# Designing a minibinder for a Bacillaceae SHSP domain-containing protein

Target sequence: MKKKKQPQNQTLNFDLVEKWLENFFLDPLTSYFDQTQFQIDLYETEKQWIVEAILSEFEASEIKVFIEEKKLTISALQYPPTADQNKKMRSIEFPFLVTTQEVSAAFSNGILEIFISKTEKGSGKNRFITLP

Starting binder: HILVFRFRGQRVYLDKEALEMWIESIEEALRRATEDALIRMYARLSPDSGEYPRFYINIPKRRAEILLRKLREVLEAMNQ

All structures and binding effects here are model predictions, so experiments might show something different.

## Round 1: Y56F and R63M

What impact do Y56F and R63M have on the starting binder's binding strength?

Prediction: Binding strength decreases sharply.

Binder R63, in helix 2, forms a salt bridge with target D27 and a hydrogen bond with T30. Methionine keeps the surrounding packing but makes neither bond. In binder strand 4, F56 lacks the hydroxyl that bonds to target E44. Either polar loss could be responsible, and the starting binder remains the working design.

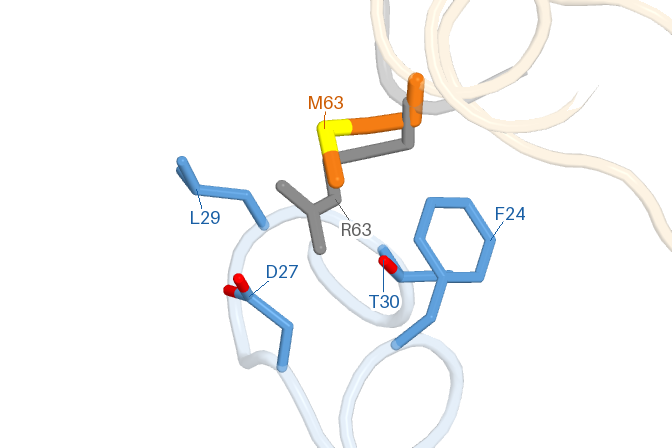
Binder R63M, old side chain gray and new orange, with target F24, D27, L29 and T30 in blue. Only one of the repeated predictions is pictured each time, with dashes for its possible hydrogen bonds; some don't hold up in repeat predictions, and the text doesn't count them.

## Round 2: R54K, I59T and L67V

Are R54K, I59T and L67V likely to hurt the interaction with the target?

Prediction: Yes, they likely hurt it badly.

Lysine keeps the charge at binder loop position 54 but loses the salt bridge to target E46. In strand 4, the smaller, polar T59 gives up target F24 and only grazes T30. Binder V67 still meets F24, though neighboring I66 no longer does.

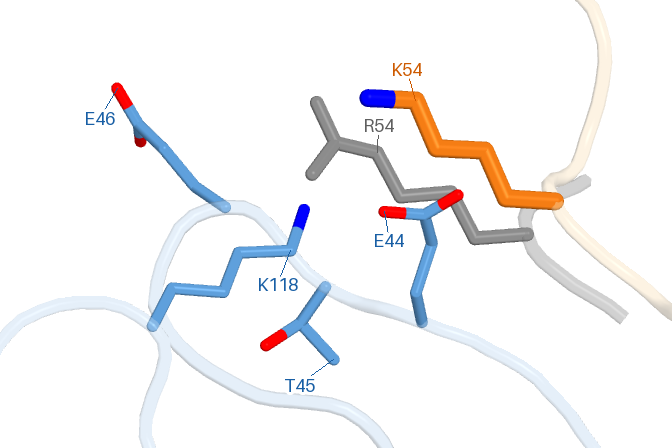
Binder R54K beside target E44, T45, E46 and K118.

## Round 3: I59M and K70M

In the computational model, do I59M and K70M tighten or loosen the complex?

Prediction: They loosen it.

Binder M59 retains target F24 and T30, while M70, in helix 2, keeps target W20 and adds V17. These contacts do not explain the decline, although elsewhere binder M41 leaves target F25 and binder R54 loses its salt bridge.

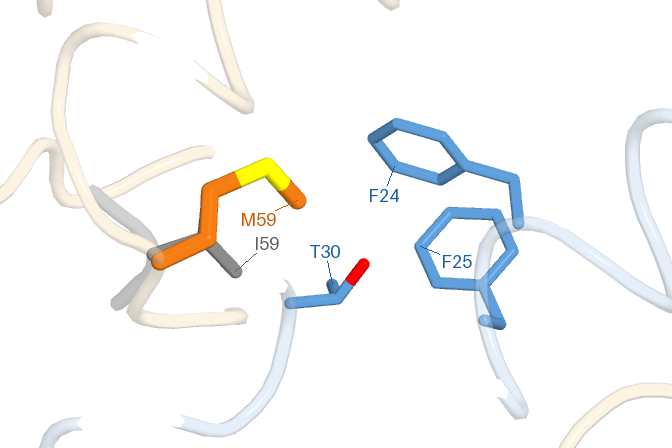
Binder I59M near target F24, F25 and T30.

## Round 4: R54L and I57A

Is the effect of R54L and I57A on affinity enhancing, neutral or detrimental?

Prediction: Detrimental.

Binder L54 still rests against target E44, but without the backbone hydrogen bond or the salt bridge to E46. In strand 4, alanine appears too short to reach target F25 as I57 does.

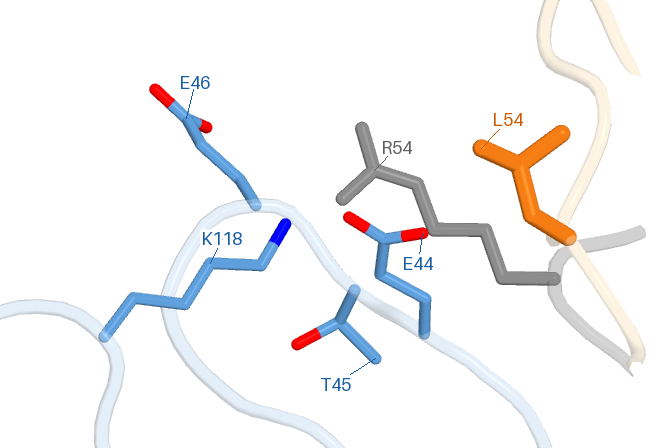
Binder R54L beside target E44, T45, E46 and K118.

## Round 5: D36V and P60Q

Would D36V and P60Q be a step backward for this binder?

Prediction: Yes, binding worsens greatly.

Binder D36, in strand 3, and P60, in strand 4, both lie against target F33, with P60 also touching T30. The variant cannot be placed reliably, so its contacts are unknown. Proline's rigid ring may help shape this patch.

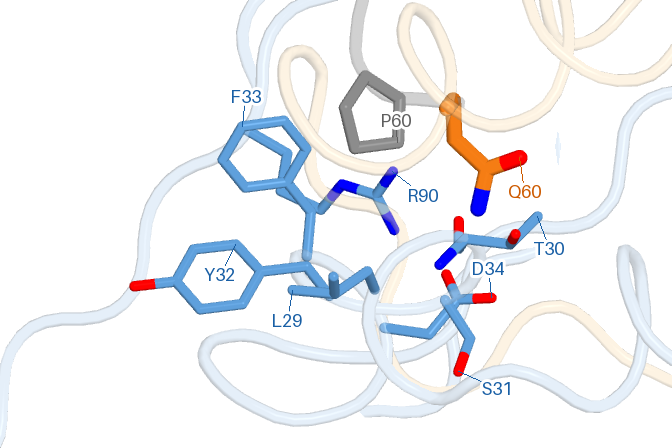
Binder P60Q, overlaid on the earlier pose, near target T30, Y32 and F33.

## Round 6: F5V and K70R

How do F5V and K70R affect binding strength?

Prediction: Binding strength decreases.

Binder F5, in strand 1, spans target E18, L21, E22 and F25 along a helix. Valine falls short of F25. Binder R70 meets target W20 just as lysine does, so the missing ring is the likelier cause, though it is not tested alone.

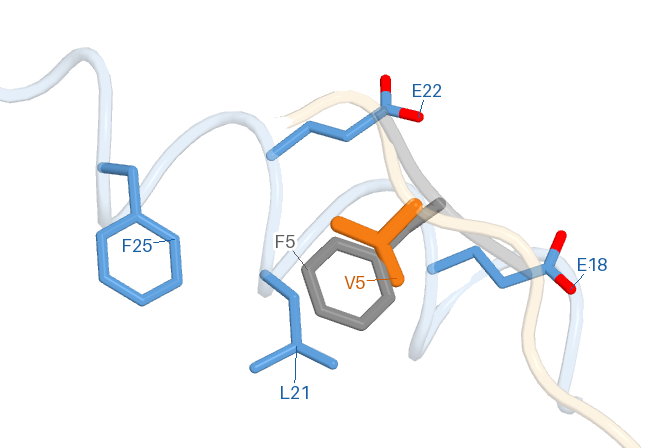
Binder F5V with target E18, L21, E22 and F25.

## Round 7: L67Q and E76Y

Could you say whether L67Q and E76Y are likely to harm the interaction?

Prediction: Yes, probably severely.

In helix 2, binder L67 sits against target F24, while E76 has no lasting target contact. No dependable arrangement emerges for the variant, but polar glutamine is plausibly a poor partner for that hydrophobic surface.

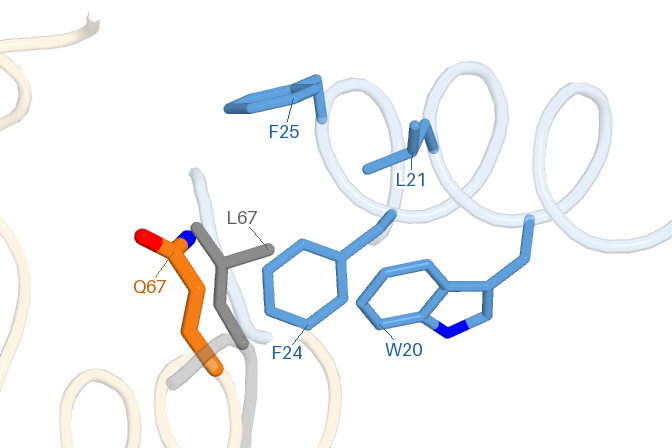
Binder L67Q with target W20, L21, F24 and F25.

## Round 8: F55M and R63V

Do F55M and R63V make the modelled complex tighter or looser?

Prediction: Much looser.

Short, uncharged V63 keeps only target F24, giving up D27, L29 and T30. Binder loop residue F55 leans on target Y43, whereas methionine merely brushes L42 and Y43. Both losses may contribute.

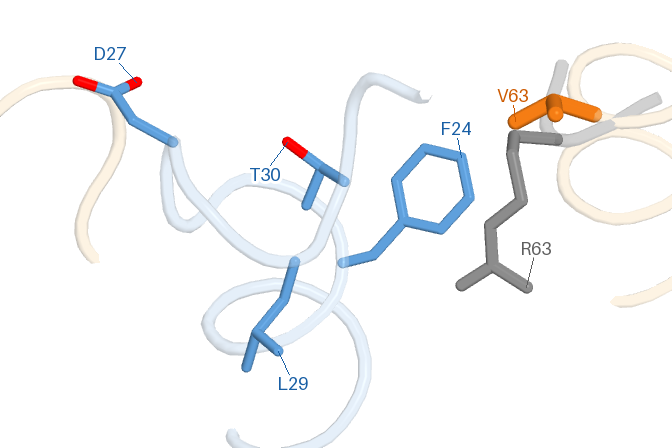
Binder R63V with target F24, D27, L29 and T30.

## Round 9: R63I and K70W

How would you classify R63I and K70W for affinity: enhancing, neutral or detrimental?

Prediction: Strongly detrimental.

Isoleucine cannot reproduce binder R63's bonds to target D27 and T30, and a bulky tryptophan at binder position 70 might crowd target W20. Both ideas rest on chemistry alone, since the variant's placement is uncertain.

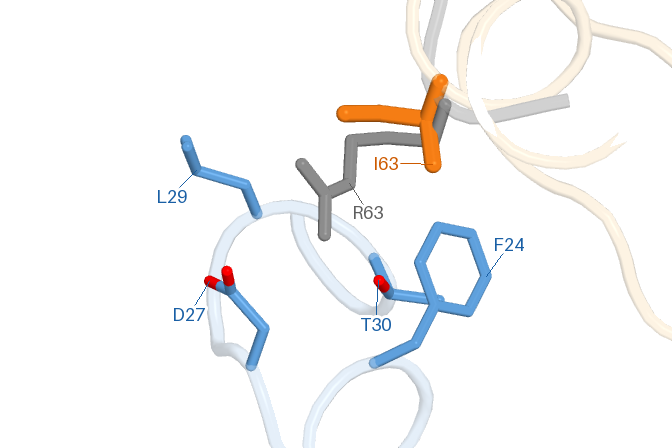
Binder R63I, overlaid on the earlier pose, with target F24, D27, L29 and T30.

## Round 10: F55I, I59T and P60V

Would F55I, I59T and P60V set this binder back?

Prediction: Yes, a long way.

In the working design, F55 touches target Y43, while I59 and P60 cover target F24, T30 and F33. The new contacts cannot be trusted, but losing an aromatic ring, hydrophobic surface and proline's rigidity together may unsettle the region around strand 4.

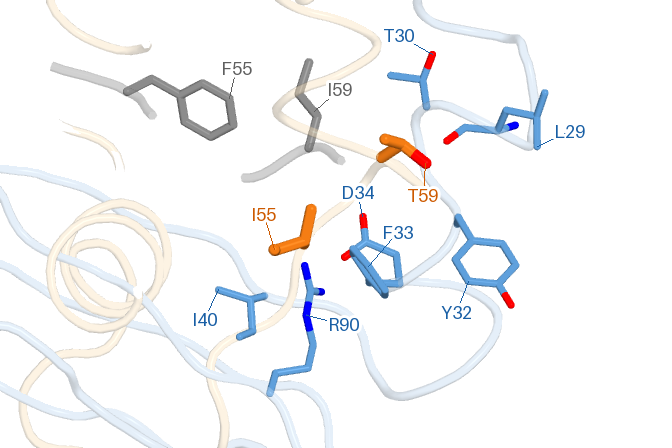
Binder I59T and F55I, overlaid on the earlier pose, with target residues including T30, F33 and I40.

## Round 11: R32N and R63I

What do R32N and R63I do to binding strength?

Prediction: It drops steeply.

Binder I63 touches target F24 and T30 but lacks arginine's polar bonds. In helix 1, N32 loses target P95 and hardly reaches E93. A new hydrogen bond from binder T34 to target E93 apparently cannot compensate. Every variant replacing R63 fares far worse, suggesting that arginine matters, although each carries another substitution.

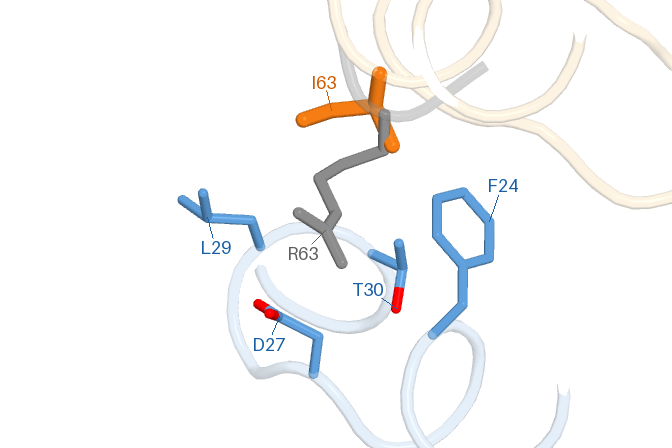
Binder R63I with target F24, D27, L29 and T30.

## Round 12: L38K, E73L and E76H

Is the interaction likely to suffer from L38K, E73L and E76H?

Prediction: Yes, a great deal.

Binder L38, in strand 3, nestles among target L42, I92 and F94, whereas binder E73 and E76 have little or no target contact. The model finds no convincing fit for the variant. Burying lysine's charge in that oily patch is a plausible cause.

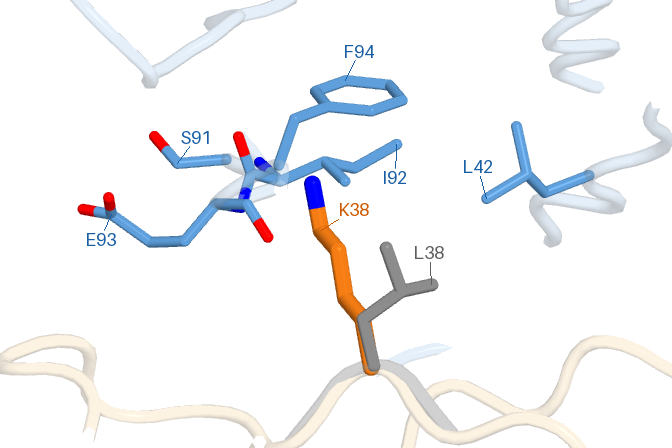
Binder L38K, overlaid on the earlier pose, near target L42, I92 and F94.

## Round 13: T34E and N58L

In the model, do T34E and N58L tighten or loosen the complex?

Prediction: They tighten it greatly.

In strand 4, binder N58 hydrogen bonds to target R90 through the backbone. Leucine instead settles against target I40 and I92, extending the hydrophobic patch beside binder L38. In a binder loop, T34 has no steady partner, but E34 forms a salt bridge with target K71, despite the like charge of target E93 nearby.

Either gain may outweigh the losses elsewhere, which include binder R8's salt bridge to target D41. Both substitutions enter the working design.

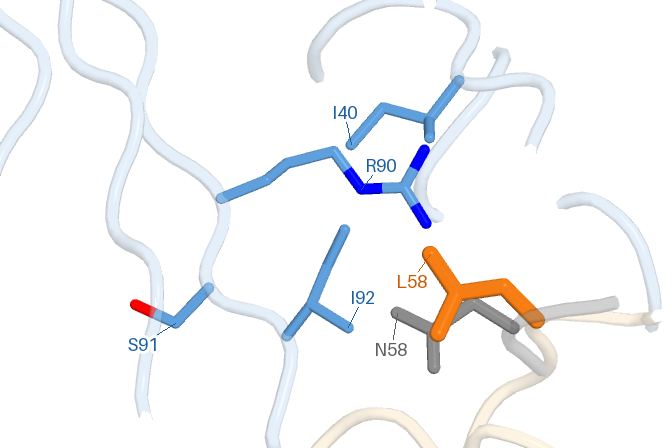
Binder N58L with target I40, R90, S91 and I92.

## Round 14: R6T and E35V

Are R6T and E35V enhancing, neutral or detrimental for affinity?

Prediction: Roughly neutral.

Binder T6 loses arginine's packing against target E22 but keeps the backbone hydrogen bond to it. Binder V35 touches target F33 as glutamate does. These preserved contacts may explain the similar result, and neither substitution is kept.

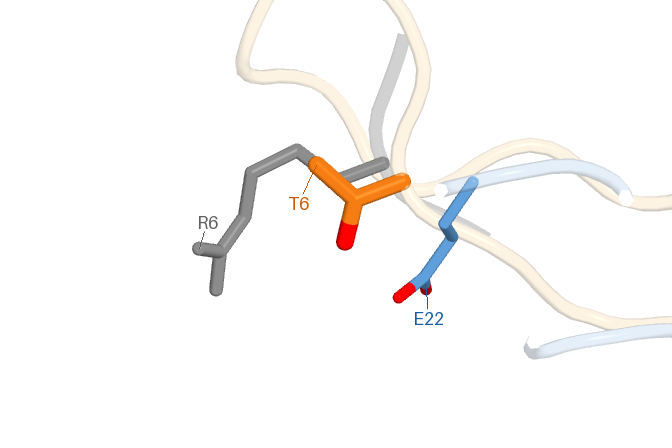
Binder R6T beside target E22.

## Round 15: D36E, Y56W and K70V

Would D36E, Y56W and K70V be a step backward?

Prediction: No, a step forward.

Binder E36 keeps target F33 and the salt bridge to R90 that D36 makes in the working design. Binder W56 still covers target L42 and W49 and, unlike the earlier phenylalanine, hydrogen bonds to E44. Binder V70 stays on target W20.

Such similar contacts leave the gain largely unexplained, though the larger ring may help, as may a new hydrogen bond from binder R32 to target F94's backbone. All three substitutions join the working design.

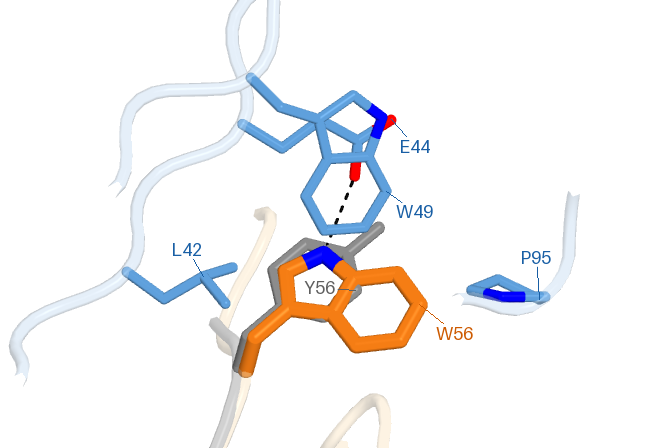
Binder Y56W with target L42, E44, W49 and P95.

## Round 16: L67K and L71F

Would you expect L67K and L71F to hurt the interaction?

Prediction: Yes, they likely hurt it severely.

Binder L67 now contacts target W20 and F24, while binder L71 only skims target L21. The variant's position is unresolved, but lysine would bring charge to an aromatic surface, and phenylalanine might crowd helix 2. The working design stays unchanged.

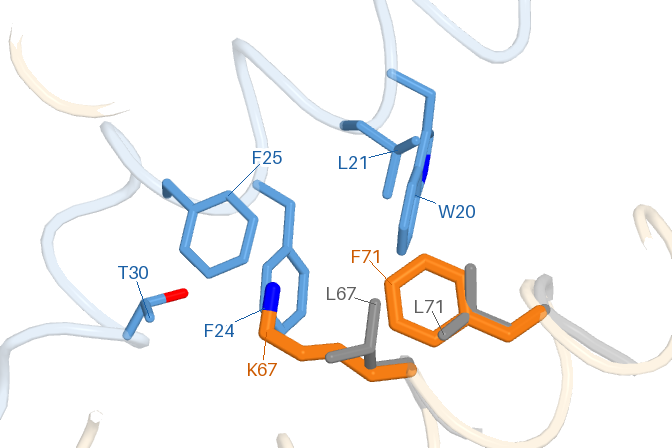
Binder L67K and L71F, overlaid on the earlier pose, near target W20, L21 and F24.

## Round 17: F5N and L58W

What is the impact of F5N and L58W on binding strength?

Prediction: Binding strength falls sharply.

Binder N5 loses phenylalanine's hold on the target helix. Nearby, binder H1 and L3 leave target F14, and binder V4 loses its backbone bond to target E18. Binder W58 keeps target I40 and I92 and adds L42, so the damage more likely comes from strand 1. Neither substitution is kept.

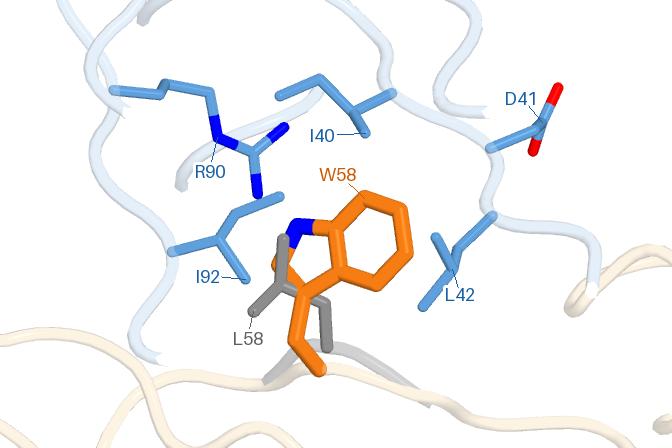
Binder L58W near target I40, L42 and I92.

## What this target wants from a binder

The best design carries T34E, D36E, Y56W, N58L and K70V, and is predicted to bind far better than the starting binder.

Final sequence: HILVFRFRGQRVYLDKEALEMWIESIEEALRRAEEEALIRMYARLSPDSGEYPRFWILIPKRRAEILLRVLREVLEAMNQ

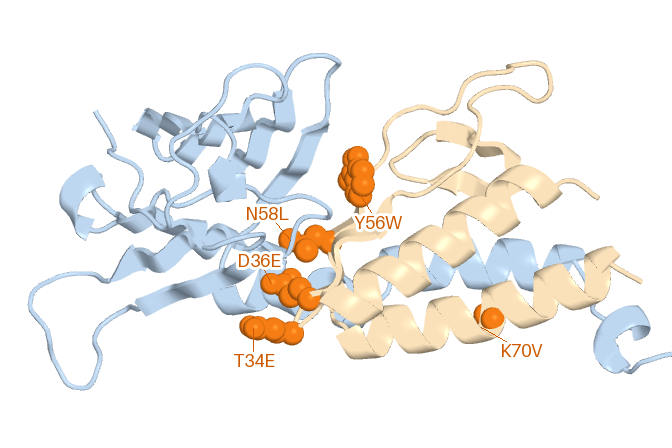
The final complex, target pale blue and binder pale orange, with side chains changed from the start as orange spheres.

Against the target's helices, the predictions favor hydrophobic binder residues: aromatic F5 reaching target F25, and I57, I59, P60 and L67 covering target W20, F24, F25 and F33. Beside them, they favor arginine at 63, which combines packing with bonds to target D27 and T30. Valine suffices at 70.

Against the target's strands, they favor leucines at binder positions 38 and 58 for target I40, L42, I92 and F94, and an aromatic residue at 56 that can hydrogen bond to target E44. Acidic residues at binder positions 34 and 36 pair with target K71 and R90.

The predictions disfavor shrinking binder F5, replacing R54, I59, P60 or R63, and placing polar or charged side chains at 38 or 67. Because every round combines substitutions, these preferences for individual positions remain inferences.